The starting design was a 65-residue minibinder, with an arginine-rich tail and two helices, set against a GatB/YqeY domain-containing protein. All structures and binding effects described here were computed, and none were measured.

Target sequence: MSIYSQIQADMVAALKARDSERRAALSFLFSELKAVAVEKGDRTDLPDTDATSVLQKQKKSLDETLKSAEDGNREDLATKTRYEIALIGEYLPQAPSEQEVDAVVRAVIADMNATSMRDMGKVMAEVSHRLAGVDKSVLSGVVKKLLA

Starting design: RRRRRRRRRSEEEFEAELRRRAALAATAEVSQKIMDRLIEAGAPNADEEMKRLIDIMISFAQRAV

Structure prediction before any mutation:
């Protein structure tokens, strides 16, 4: 089940459970996914790579909102924002294992027919897109090892 | 001349985010009432109906913000 579909199913479950806090937070998250799904022309789903990118961007925006709420002593908003950040974590993939990173980098190198460090820039661009949650220094180390 | 505004506007971002949250909360309240009615009626397709209604309601909330 895609992240998009899982969030939608969890919204229905929150309605059945009458969990108004979870329902409100899920609606907030889903609205961002829906906007991108519509933009891409698929109103009923969104690929997990796109959904992950949306949620990570939303988390960065919420991190800024949380800081502003704390600086302005807006504890009601800060509490809601902390809940939403934690909720996003339930849907974001765990940091990929070394094995998963290695597999993605190998696939990108093969797809691009990359053979040397001259291809480093284009390989890094694609690997960073596919593994948006992974530190670029970690990715660059794996790419260098595999292109060597 | 640079059109990019600095991240000066946490207050503008708060206000816009608060409006979006309020619109989504209002549609979520309607959704809860509809779900309650479907469950009370024993509707066999309540989950599928709510999935469609969620899509519609989120679209309305996006236009409100």
């Amino acid at each position: 089940m895609s992240i998009y579909s899982q969030i939608q199913a969890d919204m229905v479950a929150a309605l059945k459970a009458r969990d108004s806090e979870r329902r409100a937070a899920l609606s907030f998250l889903f609205s961002e996914l829906k906007a991108v799904a519509v933009e891409k022309g698929d109103r009923t789903d969104l690929p997990d790579t796109d959904a992950t990118s949306v949620l990570q961007k939303q988390k960065k925006s919420l991190d800024e909102t949380l800081k502003s709420a704390e600086d302005g002593n807006r504890e009601d908003l800060a509490t809601k924002t902390r809940y939403e950040i934690a909720l996003i974590g339930e849907y974001l993939p765990q940091a990929p294992s070394e094995q998963e990173v290695d597999a993605v980098v190998r696939a990108v190198i093969a797809d691009m027919n990359a053979t040397s460090m001259r291809d480093m820039g284009k390989v890094m661009a694609e690997v960073s897109h596919r593994l948006a949650g992974v530190d670029k220094s970690v990715l660059s180390g794996v790419v260098k090892k595999l292109l060597a | 001349r640079r059109r990019r505004r600095r991240r000066r506007r946490s207050e503008e971002e708060f206000e816009a985010e608060l409006r979006r949250r309020a619109a989504l909360a209002a549609t979520a309240e309607v959704s809860q009432k509809i779900m309650d009615r479907l469950i009370e009626a024993g509707a066999p397709n309540a989950d599928e109906e709510m999935k469609r209604l969620i899509d519609i309601m989120i679209s309305f909330a996006q236009r409100a913000v």

The binder's first helix ran from target Leu77 and Phe28 across to target Leu15. Its second helix covered target Met11, Phe30 and Lys34, and salt bridges bordered these greasy patches. Each variant was made from the best design so far, called the parent.

## Variant 1

Leu24 to Phe, Met50 to Gln and Ile58 to Arg came together. Leu24 had rested on target Phe28 and Ser31, Met50 had grazed target Val12 and Leu15, and Ile58 had covered target Ser27, Phe30, Ser31 and Lys34. The predicted outcome was a large loss of binding. No reliable pose emerged. Putting a charge against target Phe30 may have been costly, but no substitution was tested alone.

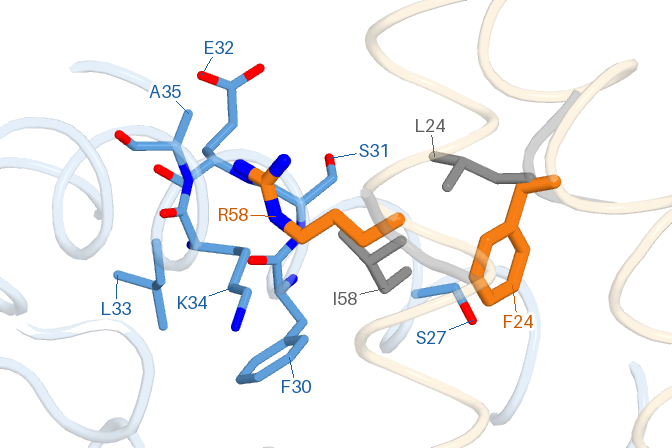
Ile58 to Arg and Leu24 to Phe, overlaid on the parent's pose near target Phe30, Ser31 and Lys34, with old side chains gray, new ones orange and target residues blue. Dashes in these pictures mark polar contacts in a single prediction; the description keeps to bonds found in a majority of the models.

## Variant 2

The substitutions were Arg20 to Lys, Ala28 to Leu and Met35 to Phe. On the target, Arg20 had contacted Phe28, Ser31 and Glu32, Ala28 had touched Arg23, and Met35 had met Leu15 and Lys16. According to the model, binding likely stayed the same, so the parent stood. Lys20 kept the salt bridge to target Glu32, Leu28 added target Ser27, and Phe35 kept methionine's partners, suggesting that similar chemistry sufficed.

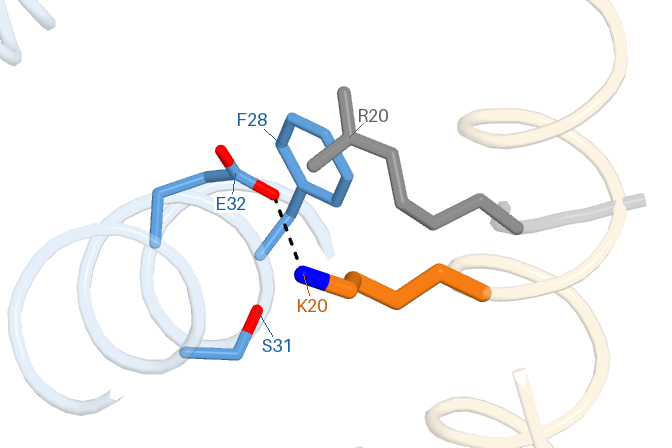
Arg20 to Lys, beside target Phe28, Ser31 and Glu32.

## Variant 3

Gln32 went to Met and Lys51 to Met. Gln32 had hydrogen-bonded to target Arg23 and the backbone of target Leu15, while Lys51 had lain against target Gln8. The pair was flagged for a possible loss of predicted affinity and dropped. The model could not place the binder confidently. Methionine cannot reproduce glutamine's hydrogen bonds, which may have contributed.

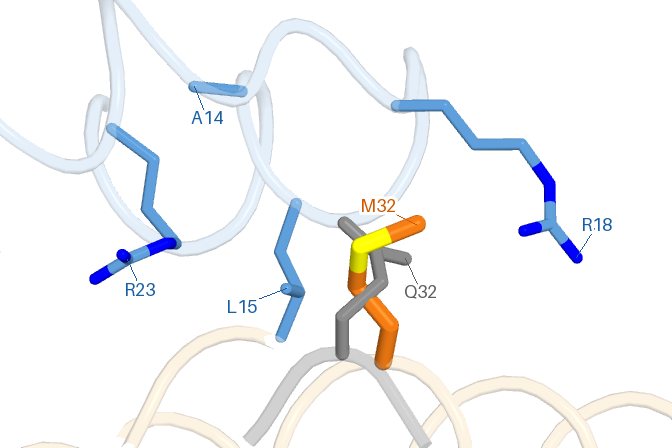
Gln32 to Met, near target Leu15, Arg18 and Arg23.

## Variant 4

Ser59 went to Glu and Gln62 to Val. Ser59 had skimmed target Lys34, and Gln62 had touched target Ala35 and hydrogen-bonded to the backbone of target Ser31. The computed outcome was a gain in binding, and this became the parent. Glu59 lay along target Lys34 and Val38 and paired with target Arg43, while Val62 nestled against target Ser31, Lys34 and Ala35. Either the charge pair or the wider packing could have helped.

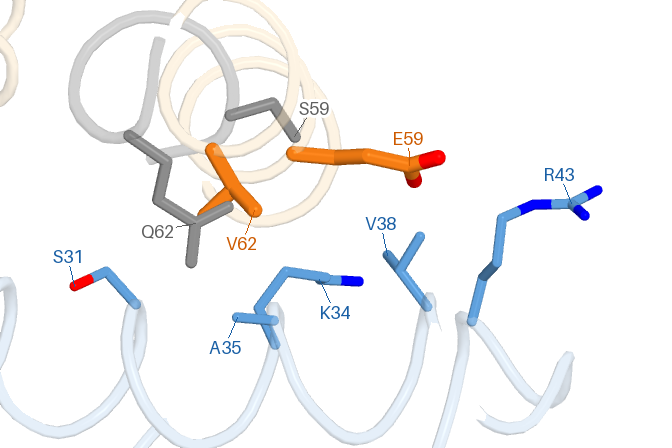
Gln62 to Val and Ser59 to Glu, with target Lys34, Ala35, Val38 and Arg43.

## Variant 5

Ser10 went to Ile and Lys51 to Glu. Ser10, in the tail, had no lasting partner, and Lys51 had touched target Gln8, Ala9 and Val12. The model indicated no likely effect on binding, and the parent stayed. Ile10 remained free, and Glu51 kept lysine's contacts, including a backbone hydrogen bond to target Gln8. The sign of this charge apparently mattered little.

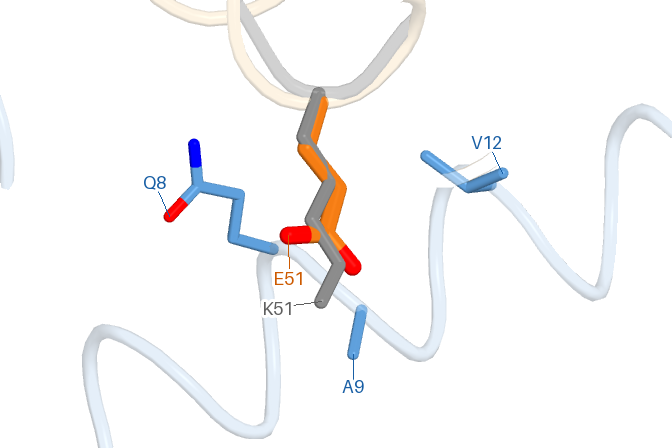
Lys51 to Glu, beside target Gln8, Ala9 and Val12.

## Variant 6

Arg20 went to Tyr and Glu59 to Asp. Their salt-bridge partners had been target Glu32 and Arg43, respectively. This variant drew a flag for a possible drop in predicted affinity and was set aside. Tyr20 hydrogen-bonded to target Ser31 but gave up the salt bridge, whereas the shorter Asp59 kept its bridge but lost target Val38. Either loss could explain the result.

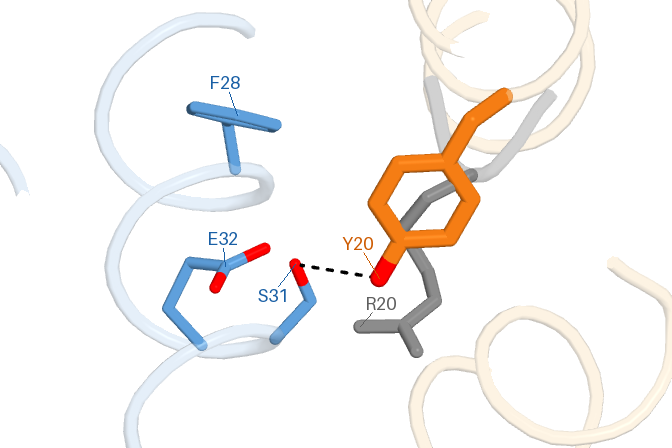
Arg20 to Tyr, beside target Phe28, Ser31 and Glu32.

## Variant 7

Ile58, then against target Met11, Phe30 and Ser31, went to Val. The predicted outcome was stronger binding, and Val58 was carried forward. It touched target Phe30, Ser31 and Lys34, and binder Ile54 gained contact with target Phe30. Trimming one carbon probably let the helix settle better while staying hydrophobic.

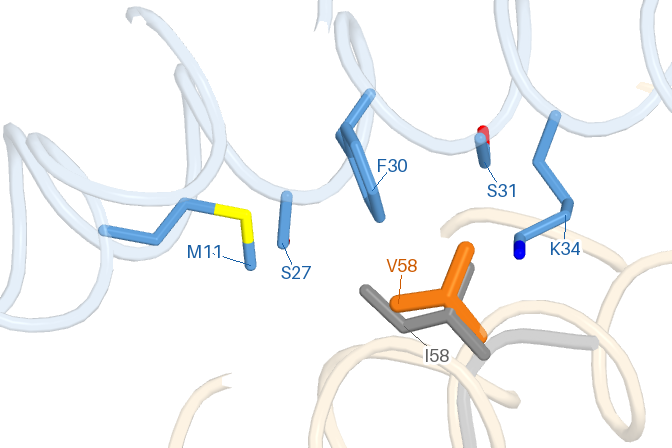
Ile58 to Val, among target Met11, Phe30, Ser31 and Lys34.

## Variant 8

Ser31 went to Ala and Asp47 to Glu. Binder Ser31 had touched target Leu15, and Asp47 had touched target Val12 and paired with target Lys16. From what the model said, the pair likely enhanced binding, making a new parent. Ala31 stayed on target Leu15, and Glu47 added packing against target Lys16 to its salt bridge. Alanine suits helices and greasy neighbors, and glutamate reaches farther, so both were plausible contributors.

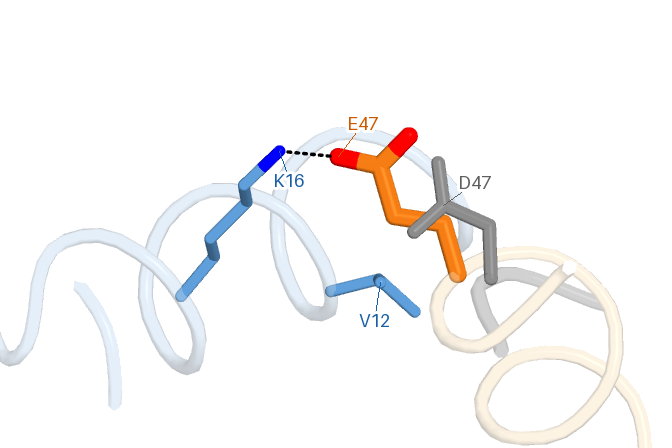
Asp47 to Glu, with target Val12 and Lys16.

## Variant 9

Arg7 went to Gly and Gln32 to Glu. Arg7 had no steady partner, while Gln32 had hydrogen-bonded to target Leu15 and Arg23. The flag was for a possible large loss of computed affinity, and the parent remained. Gly7 brushed target Glu64, and Glu32 still touched target Leu15 but made neither hydrogen bond, a plausible source of the decline.

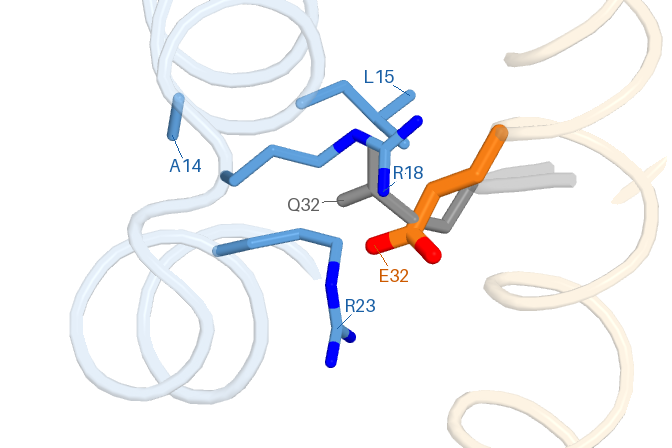
Gln32 to Glu, near target Leu15, Arg18 and Arg23.

## Variant 10

Gln32 to Glu was tried alone, replacing the same hydrogen-bonding amide. The computed outcome was a loss of binding, smaller than the previous one, and it was not kept. Glu32 formed salt bridges with target Arg18 and Arg23 but lost the bond to the backbone of target Leu15. A carboxylate cannot donate a hydrogen to a backbone carbonyl, and the new charge pairs apparently did not compensate.

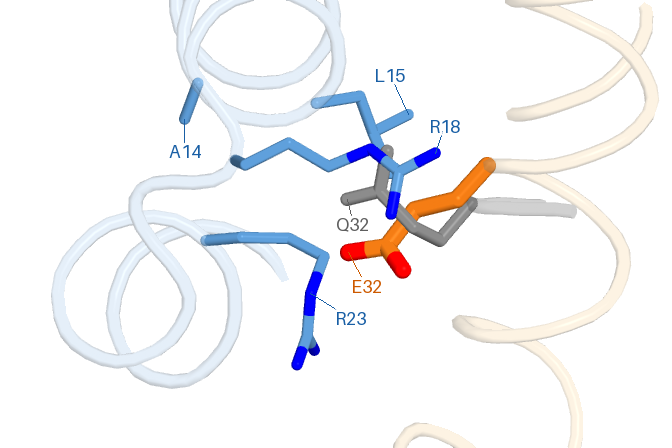
Gln32 to Glu alone, with target Leu15, Arg18 and Arg23.

## Variant 11

Ala31 went to Pro and Gln32 to His, both having rested on target Leu15. The model suggested sharply diminished binding, so neither was retained. No dependable pose was found. Proline probably disturbed the helix, and histidine may have missed glutamine's hydrogen bonds.

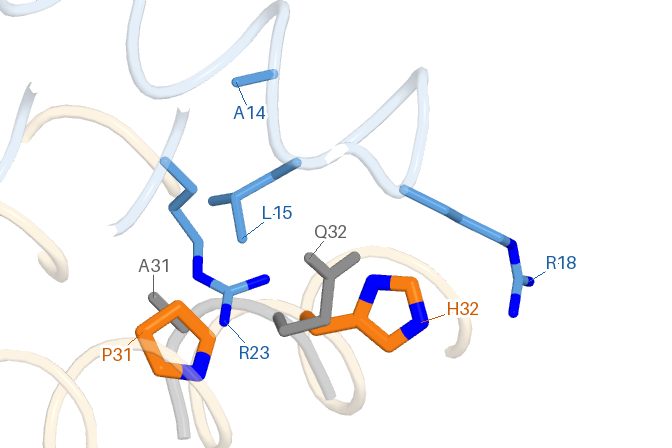
Gln32 to His and Ala31 to Pro, near target Leu15 and Arg23.

## Variant 12

Ala28, which had touched target Arg23, went to Met. It was flagged as possibly neutral for predicted affinity, leaving the parent in place. Met28 also reached target Met11, Leu15 and Ser27, but binder Lys51 and Ile54 lost contacts, perhaps cancelling the benefit.

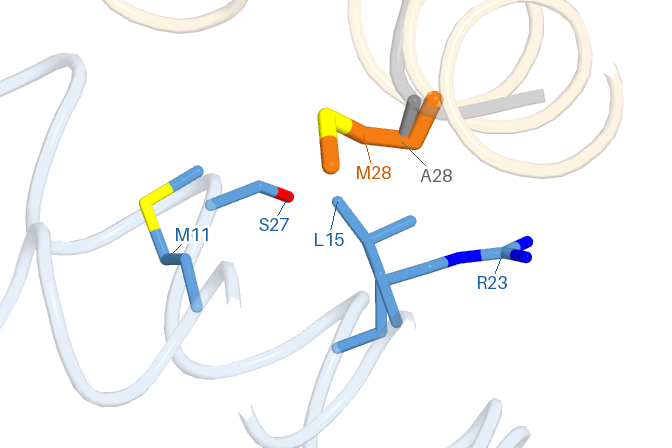
Ala28 to Met, among target Met11, Leu15, Arg23 and Ser27.

## Variant 13

Arg63, which had sat near the like-charged target Arg43, went to Leu. The predicted outcome was no real change in binding, and Arg63 stayed. Leu63 only grazed target Val38 and Arg43. Any repulsion at this edge was probably weak.

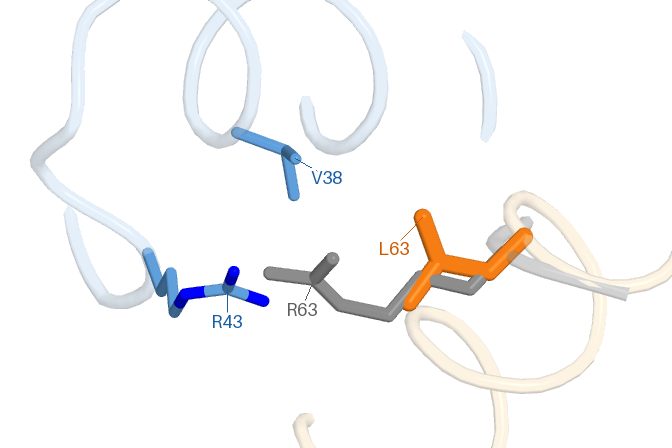
Arg63 to Leu, near target Val38 and Arg43.

## Variant 14

The substitutions were Arg7 to Gly, Glu29 to Asp and Met35 to Tyr. Arg7 had been free, Glu29 had skimmed target Arg23, and Met35 had lain on target Leu15 and Lys16. By the model's account, binding likely improved, and all three entered the parent. Asp29 formed a salt bridge with target Arg23, Tyr35 kept methionine's partners, and Gly7 brushed target Glu64. Binder Phe14 and Glu17 also engaged target Thr65. The bridge may have helped, but credit could not be divided.

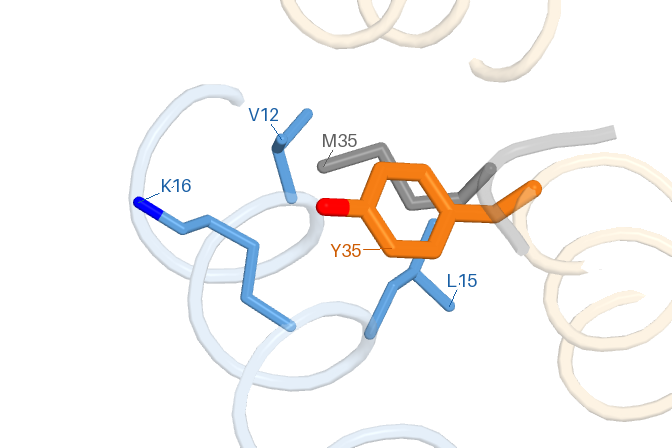
Met35 to Tyr, with target Val12, Leu15 and Lys16.

## Variant 15

Arg8, in fleeting contact with target Glu64, went to Gly. The flag was for possibly no change in modelled affinity, and the parent stood. Gly8 had no steady partner, suggesting that this tail position contributed little.

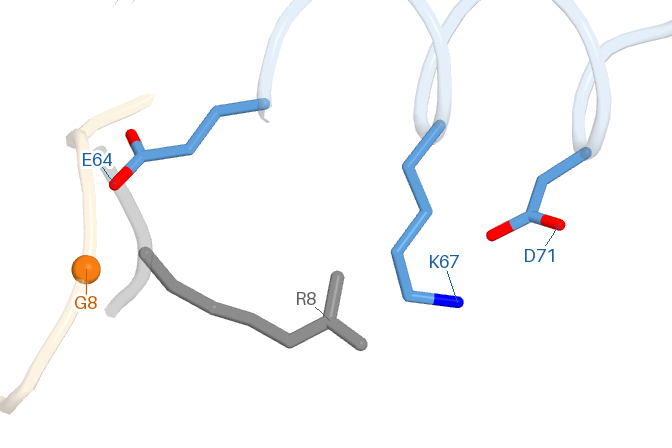
Arg8 to Gly, near target Glu64, Lys67 and Asp71.

## Variant 16

Arg21 went to Ala, Tyr35 to His and Lys51 to Ser. Arg21 had lain on target Phe28 and Leu77, hydrogen-bonded to target Thr81 and paired with target Glu84. Tyr35 had covered target Leu15 and Lys16, and Lys51 target Gln8, Ala9 and Val12. The computed outcome was a large loss of binding, and the variant was discarded. Its pose was uncertain. All three side chains shrank, and losing arginine's network was one plausible cause.

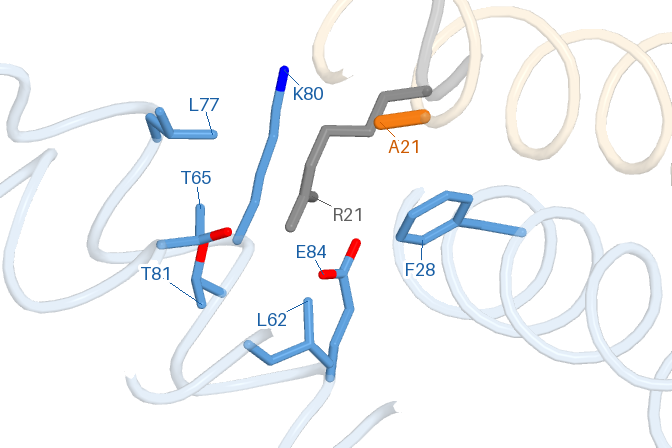
Arg21 to Ala, overlaid on the parent's pose near target Phe28, Leu77, Thr81 and Glu84.

## Variant 17

Ala28, against target Arg23, went to Met, and Lys51, against target Gln8, Ala9 and Val12, went to Leu. The model pointed to weaker binding, so the parent stayed. Met28 added target Met11 and Ser27, Leu51 lost target Ala9, and binder Phe14 and Glu17 lost contacts. Since Met28 alone had been neutral in the previous parent, suspicion fell on Leu51, though its contacts explained little.

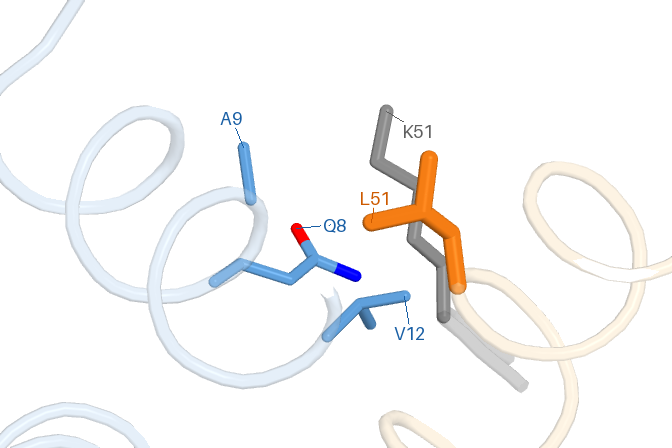
Lys51 to Leu, beside target Gln8, Ala9 and Val12.

## Variant 18

Arg21 went to Met, Asp29 to Gln and Ala31 to Phe. Arg21 had paired with target Glu84, Asp29 with target Arg23, and Ala31 had touched target Leu15. The set was flagged for a possible steep fall in predicted affinity and was not adopted. Met21 had no steady contact, Gln29 merely grazed target Arg23, and Phe31 reached target Met11 as well as Leu15. Two lost salt bridges and added bulk may together have shifted the binder.

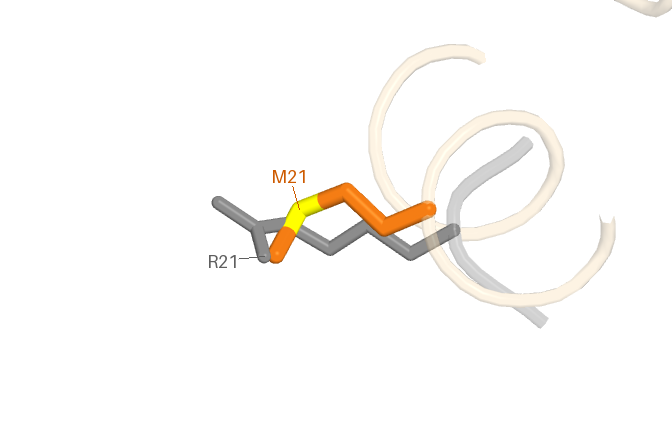
Arg21 to Met, with the old binder laid onto the new pose and no target residue close enough to draw.

## What the predictions favor

Variant 14 was the best design overall, with a confidently modelled interface and far better predicted binding than the start. It carried Gly7, Asp29, Ala31, Tyr35, Glu47, Val58, Glu59 and Val62.

Final design: RRRRRRGRRSEEEFEAELRRRAALAATADVAQKIYDRLIEAGAPNAEEEMKRLIDIMVEFAVRAV

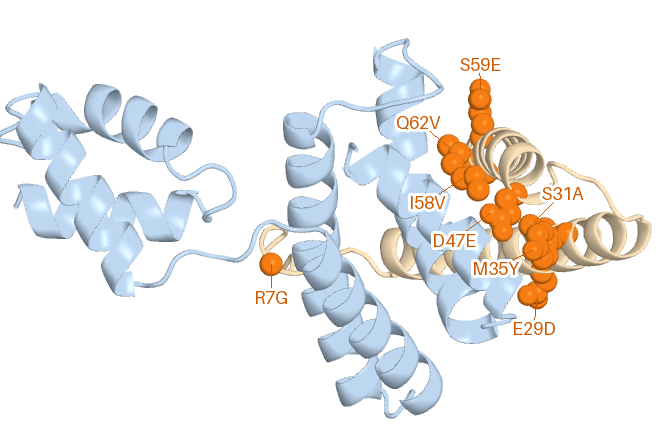
The final complex, with the target pale blue, the binder pale orange and side chains changed from the start as orange spheres.

The predictions favored compact hydrophobic side chains at the center: binder Val58 on target Phe30, Val62 on target Ala35 and Ala31 on target Leu15. Binder position 35 accommodated methionine or a large aromatic ring. Binder Phe14, Leu18 and Ile54 also supplied packing, but were never varied.

Around that center, the favored designs placed acids at binder positions 29, 47 and 59, facing target Arg23, Lys16 and Arg43, and bases at 20 and 21, facing target Glu32 and Glu84. Binder position 32 preferred glutamine, probably for its bond to the backbone of target Leu15. Most of these preferences came from combined substitutions, with the strongest evidence for Val58 and Gln32.

The predictions argued against replacing binder Gln32 and, less directly, against removing Arg21, charging position 58, or putting proline or bulk at 31. Enlarging binder position 28, removing the charge at 63 and trimming Arg8 brought no predicted gain.